The target is an AraC/XylS-type helix-turn-helix domain from a Paenibacillus protein. Its site is mostly helical, with exposed aromatic and aliphatic side chains among charged ones, and our binder was a nanobody.

The target sequence: MERQYRYFERIIAYMEGNYMKDLSLEQLCAEVSLSTTYVNHILKSCTHRTFIHVLNEIRIKKACEYLEDDRLKVREIAEKTGFRSSKYFIKIFKDMQGVTPGQYKR

The starting nanobody: QVQLQESGGGLVQAGGSLRLSCAASGTILSINTMGWYRQAPGKERELVAGIFGRGYILYADSVKSRFTISRDNAKNTVYLQMNSLKPEDTAVYYCAALDSSENRPLYWGQGTQVTVSS

Modelled complex:
């Protein structure tokens, strides 16, 4: 119970330190020395979300911060936040924010 | 050591609002994660809302859109604004802080009672 929340913090801290990289669930599990089953259990219990959903939430929050800088293009923000393509980034951003990155800047 | 002092609990009618505060002393040491947990009689303590790591905010699904967690770094204080309260929100609410130092202790406040009457 309290141990579960300490593991959850470790999981989130690692994801926040590494969201910009090609981060996989397997890499996360190896780093925190927990099984895939247990990491998935912690994420479901604490967030009701999958690994990729949580990772995308972190990436999109950081993207919103980058969008405050008028000098950064959408493609650059997608790269800086770890998305493989601008098109996928725009899709996920709109899914989570309700507007495109371009509309968010306005 | 870190001490956590909760305030703002009480009795409120359904549909009402309360604002909980948790002031931490000694937080300049390593406290990066603070949050609110709650425990109803006969139930396990559950996370309500937390600010984790550098700013990842998490809400329990049951309180999403109704509760807002915020932090005043200058006062080392975390807040929980609770709107549209329901009888199901009745519980003792605990502030918690996770020290990011090597010892990594989890600190708990003493709790504040929130009671929502129908």
């Amino acid at each position: 119970m309290e141990r579960q929340y300490r593991y959850f913090e470790r999981i989130i801290a690692y994801m926040e330190g590494n969201y910009m990289k090609d981060l996989s669930l397997e890499q996360l599990c190896a780093e925190v020395s927990l099984s895939t089953t247990y990491v998935n259990h912690i994420l479901k219990s604490c967030t009701h979300r999958t690994f990729i959903h949580v990772l995308n939430e972190i990436r999109i929050k950081k993207a919103c911060e980058y969008l405050e800088d008028d000098r950064l293009k959408v493609r650059e923000i997608a790269e800086k936040t770890g998305f493989r393509s601008s098109k996928y980034f725009i899709k996920i951003f709109k899914d989570m924010q309700g507007v495109t990155p371009g509309q968010y800047k306005r | 050591q870190v001490q956590l002092q909760e305030s703002g609990g009480g009795l409120v009618q359904a549909g009402g609002s309360l604002r909980l505060s948790c002031a931490a002393s000694g937080t300049i040491l390593s406290i990066n994660t603070m949050g609110w947990y709650r425990q109803a009689p006969g139930k396990e303590r559950e996370l309500v809302a937390g600010i984790f790591g550098r700013g990842y905010i998490l809400y329990a699904d049951s309180v999403k859109s109704r509760f807002t967690i915020s932090r005043d770094n200058a006062k080392n204080t975390v807040y929980l604004q609770m709107n549209s309260l329901k009888p199901e929100d009745t519980a003792v609410y605990y502030c918690a802080a996770l020290d990011s130092s090597e010892n990594r202790p989890l600190y708990w406040g003493q709790g504040t009672q929130v009671t929502v009457s129908s």

Residues are numbered sequentially along each chain, not by an antibody scheme. All the structures and binding changes here were computed, not measured.

The first design carried P105Q in CDR3, and binding-wise it was predicted to be essentially unchanged. Neither proline nor glutamine kept steady contact with the target, so we kept the starting nanobody as the current lead.

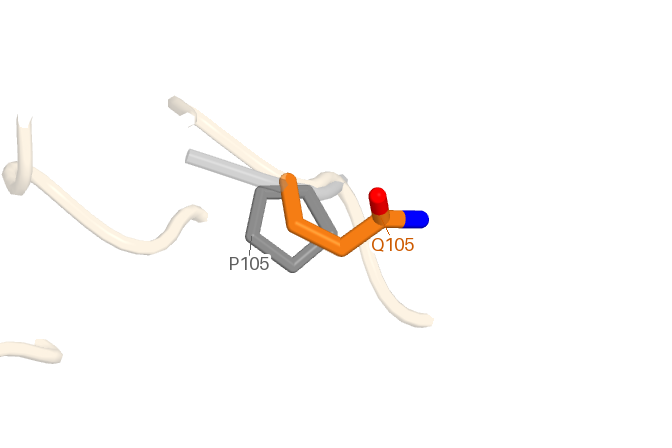
P105Q, with no target residue near enough to draw; close-ups show old side chains in gray, new ones in orange and target residues in blue. Here and below, any dashes link polar atoms that lie close in one sampled model; the text goes by what most predictions agree on, which may be fewer bonds.

L98I, also in CDR3, had a neutral influence on modelled binding. Leucine lay against the target's Arg6 and Glu9, while isoleucine kept only Glu9, at no apparent cost.

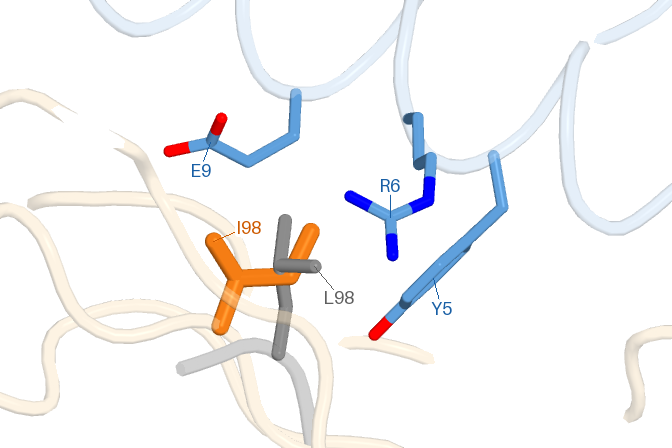
L98I with the target's Tyr5, Arg6 and Glu9.

The Y56N variant, in CDR2, was seemingly a far weaker binder in the model. Tyrosine had nestled against the target's Ile12, Val54, Glu57 and Ile58, hydrogen-bonding to Glu57. With asparagine, no reliable complex emerged, probably because a small polar group cannot cover that largely hydrophobic patch.

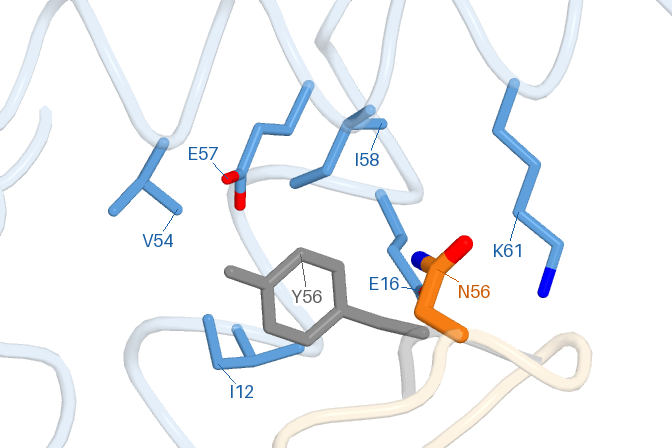
Y56N overlaid on the earlier pose, with the target's Ile12, Val54, Glu57 and Ile58.

When we introduced R54G in CDR2, we got no real shift in predicted binding. The hydrogen bond to the target's Glu16 ran through the backbone, and glycine preserved it.

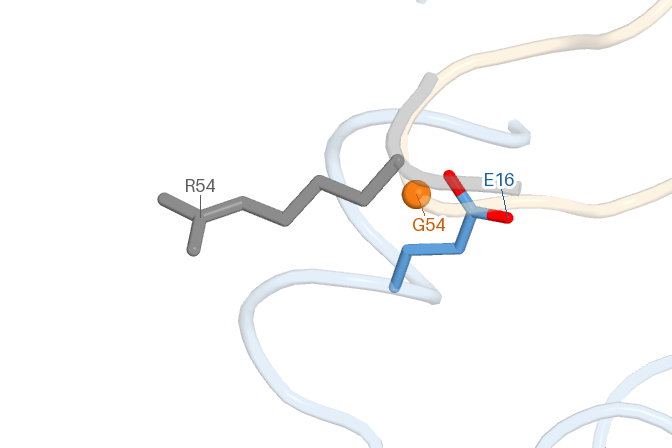
R54G with the target's Glu16.

With L106M in CDR3, predicted binding improved, and this became the current lead. Both side chains rested on the target's Glu2. Flexible methionine may have fitted better, but the contacts alone did not explain the gain.

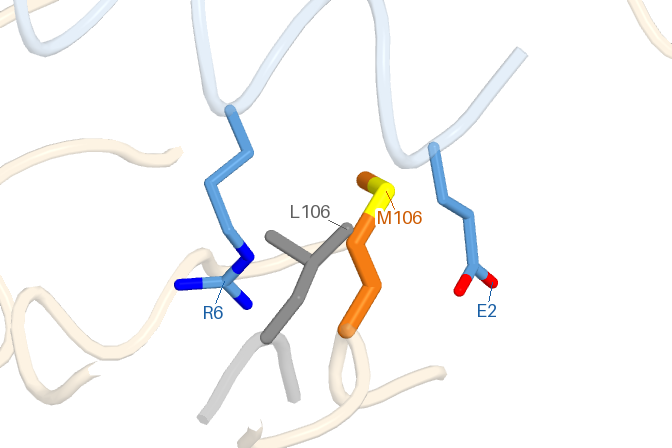
L106M with the target's Glu2 and Arg6.

F52P, in CDR2, strongly disfavored binding in the model. Phenylalanine had covered the target's Tyr5, Phe8 and Glu9, whereas the proline variant found no dependable position. Proline removed the aromatic surface and may also have distorted the loop.

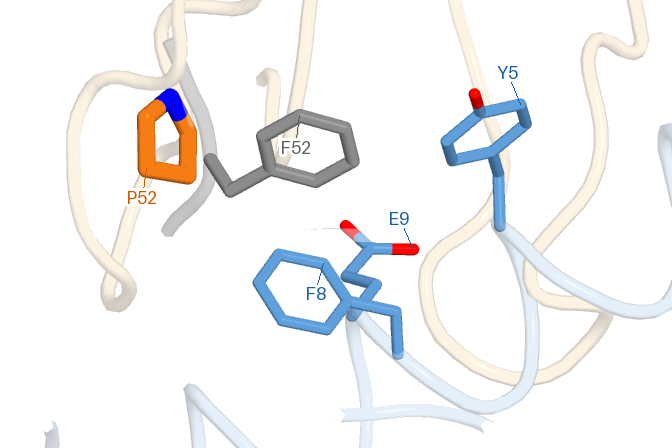
F52P with the target's Tyr5, Phe8 and Glu9.

Next door, G53N gave what the model saw as a weaker binder. Glycine only grazed the target's Glu16, and asparagine gained a backbone hydrogen bond to it. But the nanobody's Thr33 lost a hydrogen bond to Glu9, and its Leu47 and Phe52 left the target's Tyr5, suggesting an unhelpful rearrangement.

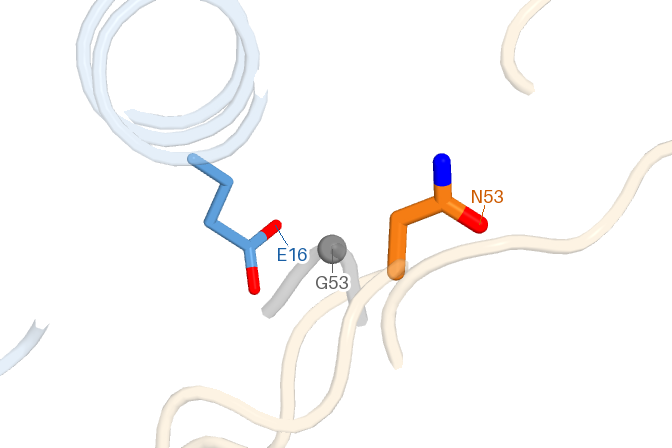
G53N with the target's Glu16.

Then came G55S in CDR2, and with it a large improvement in predicted binding. Serine kept glycine's backbone hydrogen bond to the target's Lys61, added one to Glu16, and leaned against Lys61, perhaps steadying the loop between these opposite charges. The framework's Tyr37 also reached the target's Met1. This became the current lead.

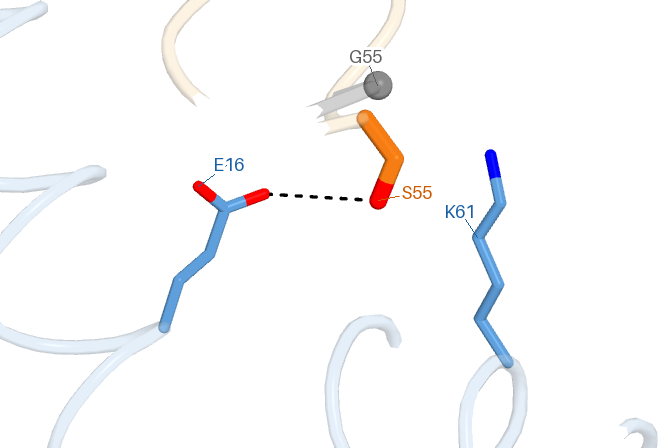
G55S with the target's Glu16 and Lys61.

For I57L in CDR2, computed binding stayed about level. Isoleucine merely brushed the target's Lys61, and leucine made no lasting contact. The nanobody's Ser55 stopped leaning on Lys61, without evident penalty.

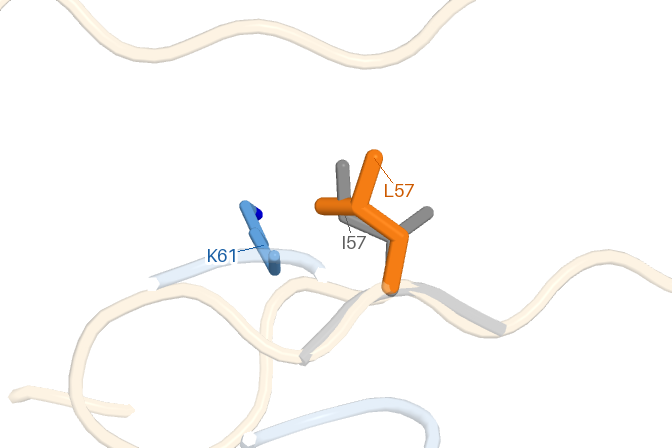
I57L with the target's Lys61.

S55R disfavored modelled binding. Arginine retained serine's contacts and added a salt bridge to the target's Glu65, but it also brought positive charge near the target's Lys62. That repulsion, or the added bulk, may have outweighed the bridge.

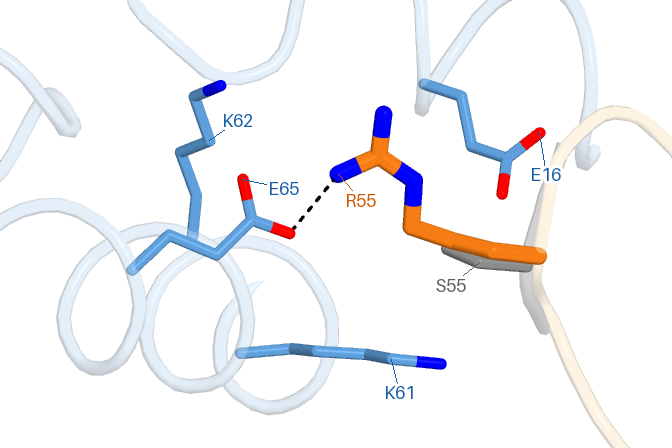
S55R with the target's Glu16, Lys61, Lys62 and Glu65.

The design combining F52A and R54H was predicted to bind far more weakly. The model could not place it convincingly, leaving no support for the Phe52 packing or the salt bridge that Arg54 made to the target's Glu65 in the current lead. I would suspect the lost ring, though neither mutation was tried alone.

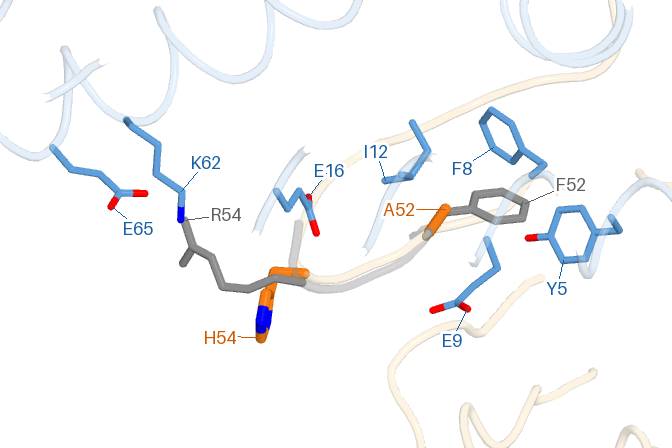
F52A and R54H with the target's Tyr5, Phe8, Glu9, Glu16 and Glu65.

Introducing F52V brought a steep decline in predicted binding. Valine touched the target's Phe8, Glu9 and Ile12 but missed Tyr5, while the nanobody's Thr33 and Tyr37 lost packing. Being hydrophobic was apparently not enough without the ring's reach.

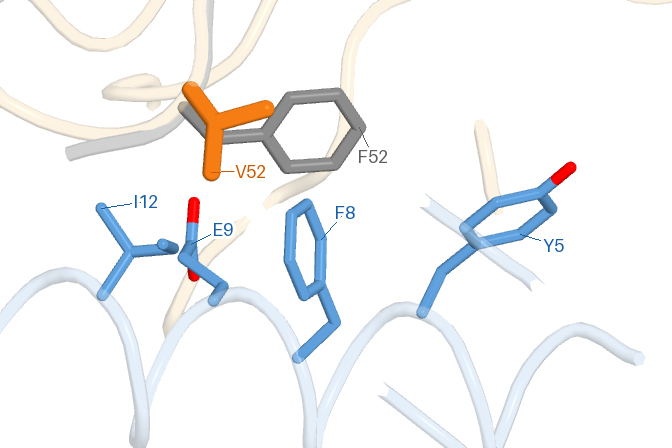
F52V with the target's Tyr5, Phe8, Glu9 and Ile12.

With L98V and R104L together in CDR3, modelled binding was impaired. The shorter valine kept the target's Glu9 but lost Arg6, while Leu104 preserved arginine's backbone hydrogen bond to Arg6. Isoleucine at 98 had lost the same contact harmlessly, so the cause remained unclear.

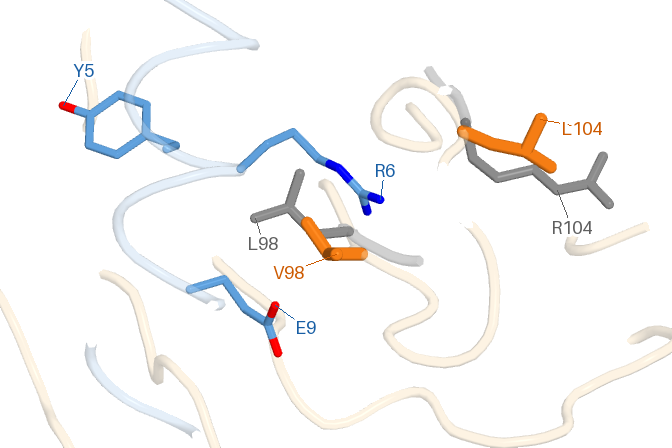
L98V and R104L with the target's Tyr5, Arg6 and Glu9.

Y56W heavily disfavored binding in the prediction. Tryptophan touched the same target residues as tyrosine, here including Phe8 and Thr47, but lost the hydrogen bond to Glu57. That suggested the hydroxyl mattered, although the larger ring may also have fitted poorly.

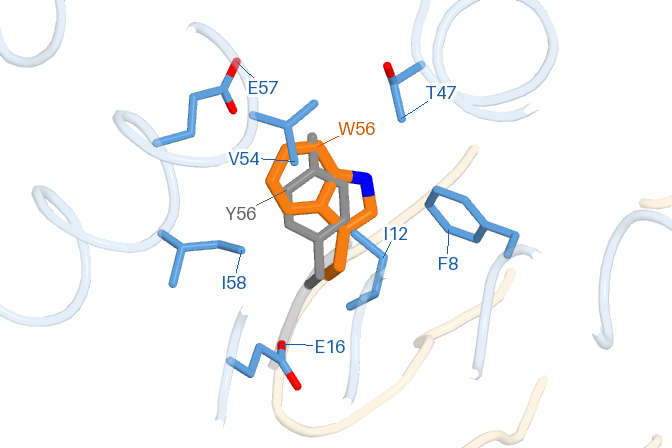
Y56W with the target's Phe8, Ile12, Thr47, Val54, Glu57 and Ile58.

The variant pairing R54K with M106I looked a weaker binder in the model. Lysine kept the backbone bond to the target's Glu16 but lost both the Glu65 salt bridge and the closeness to Lys62. Isoleucine touched the target's Glu2 and Arg6 but lacked the backbone hydrogen bond methionine made to Glu2 in the current lead. Either mutation could have been responsible.

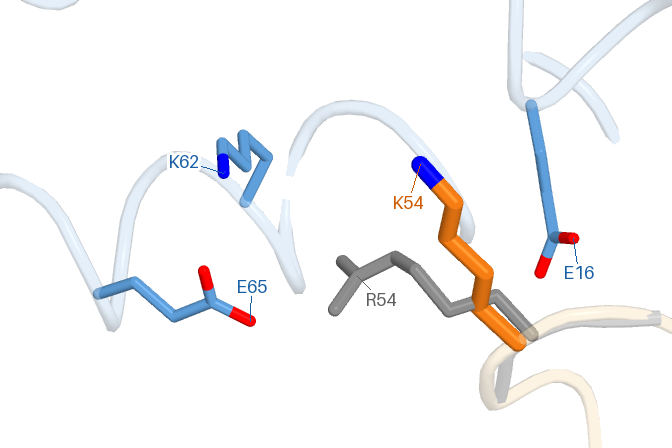
R54K with the target's Glu16, Lys62 and Glu65.

With L58I in CDR2, we got no appreciable shift in predicted binding. Leucine sat against the target's Phe8, Cys46 and Thr47. Isoleucine gave up Thr47, but its similar hydrophobic bulk apparently sufficed.

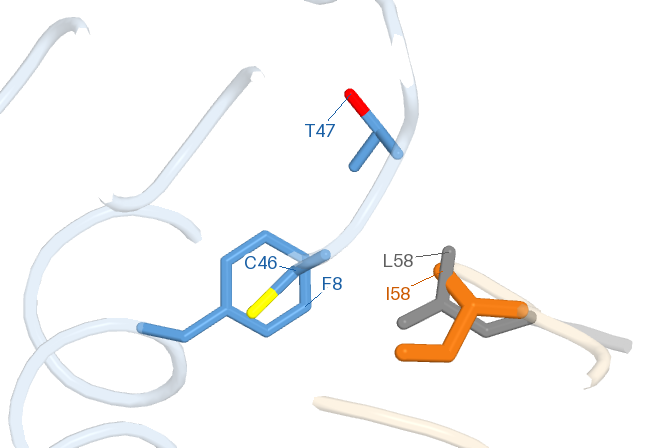
L58I with the target's Phe8, Cys46 and Thr47.

For T33S in CDR1 together with L98I, predicted binding was improved, making this the current lead. Serine stayed against the target's Glu9, and isoleucine added Tyr5 to leucine's Arg6 and Glu9. The nanobody's Gly53 gained a backbone hydrogen bond to Glu9, while its Ser100 lost a bond there. L98I had been neutral in the starting design, so the gain may have come from serine or from the combination.

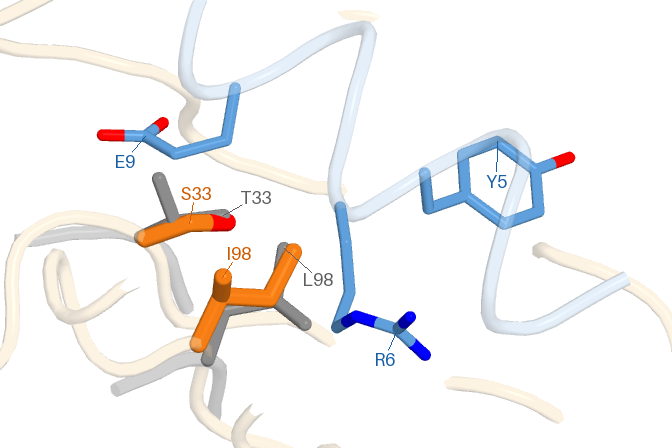
T33S and L98I with the target's Tyr5, Arg6 and Glu9.

L58K sharply disfavored computed binding, and no trustworthy arrangement was found. It put a charge where leucine had met the target's Phe8, Cys46 and Thr47, and burying that charge was presumably costly.

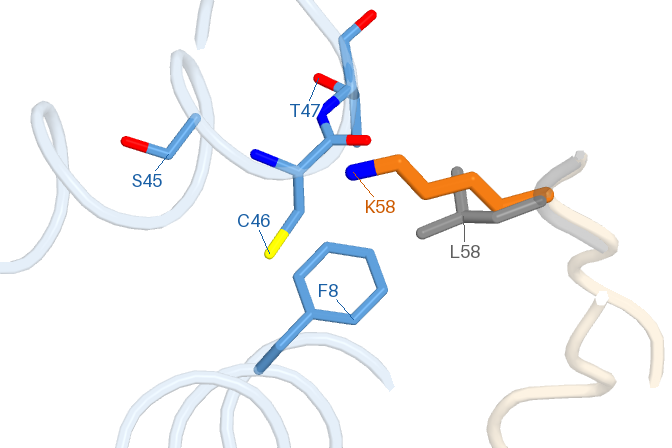
L58K overlaid on the earlier pose, with the target's Phe8, Cys46 and Thr47.

The I98A variant, modelled with the target, appeared a much weaker binder. Alanine lost the target's Tyr5 and scarcely reached Arg6 and Glu9, probably leaving a gap. The nanobody's Gly53 and Trp108 also lost hydrogen bonds to the target's Glu9 and Glu2, respectively.

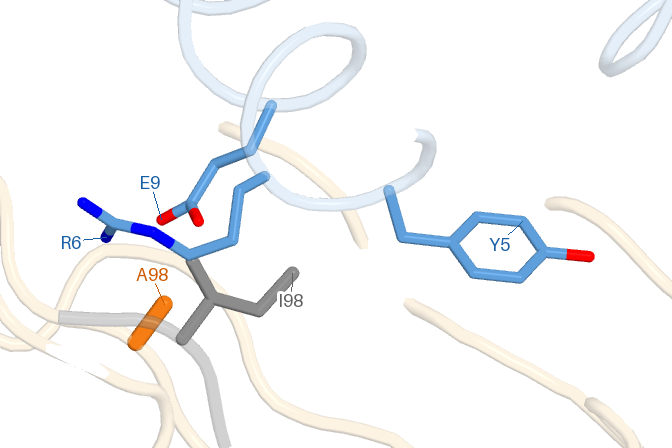
I98A with the target's Tyr5, Arg6 and Glu9.

The best design overall therefore carried T33S, G55S, L98I and L106M. It had a confidently modelled interface and was predicted to bind far better than the start.

Its sequence: QVQLQESGGGLVQAGGSLRLSCAASGTILSINSMGWYRQAPGKERELVAGIFGRSYILYADSVKSRFTISRDNAKNTVYLQMNSLKPEDTAVYYCAAIDSSENRPMYWGQGTQVTVSS

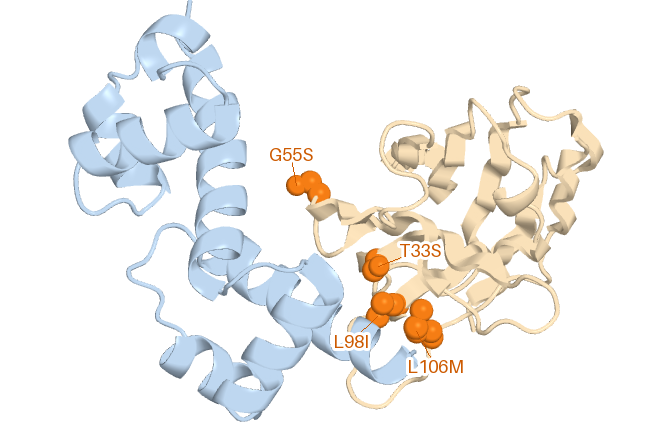
The final complex, with the target pale blue, the nanobody pale orange and the mutated side chains as orange spheres.

So what does this target want? The predictions favor an interface built on CDR2, with phenylalanine at 52 spanning the target's Tyr5, Phe8, Glu9 and Ile12, and tyrosine at 56 covering its hydrophobic patch while bonding to Glu57. They favor glycine at 53, serine at 55 beside the target's Glu16 and Lys61, and leucine or isoleucine at 58. In CDR3, they favor a full-sized aliphatic side chain at 98, best as isoleucine alongside Ser33, and methionine at 106 against the target's Glu2. Nanobody positions 54, 57 and 105 each tolerated the single mutation tried there.

The predictions argue against shrinking 52, 56 or 98, putting tryptophan at 56, or placing positive charge at 55 or 58. An extra hydrogen bond or salt bridge did not by itself raise predicted binding, so preserving the packing came first.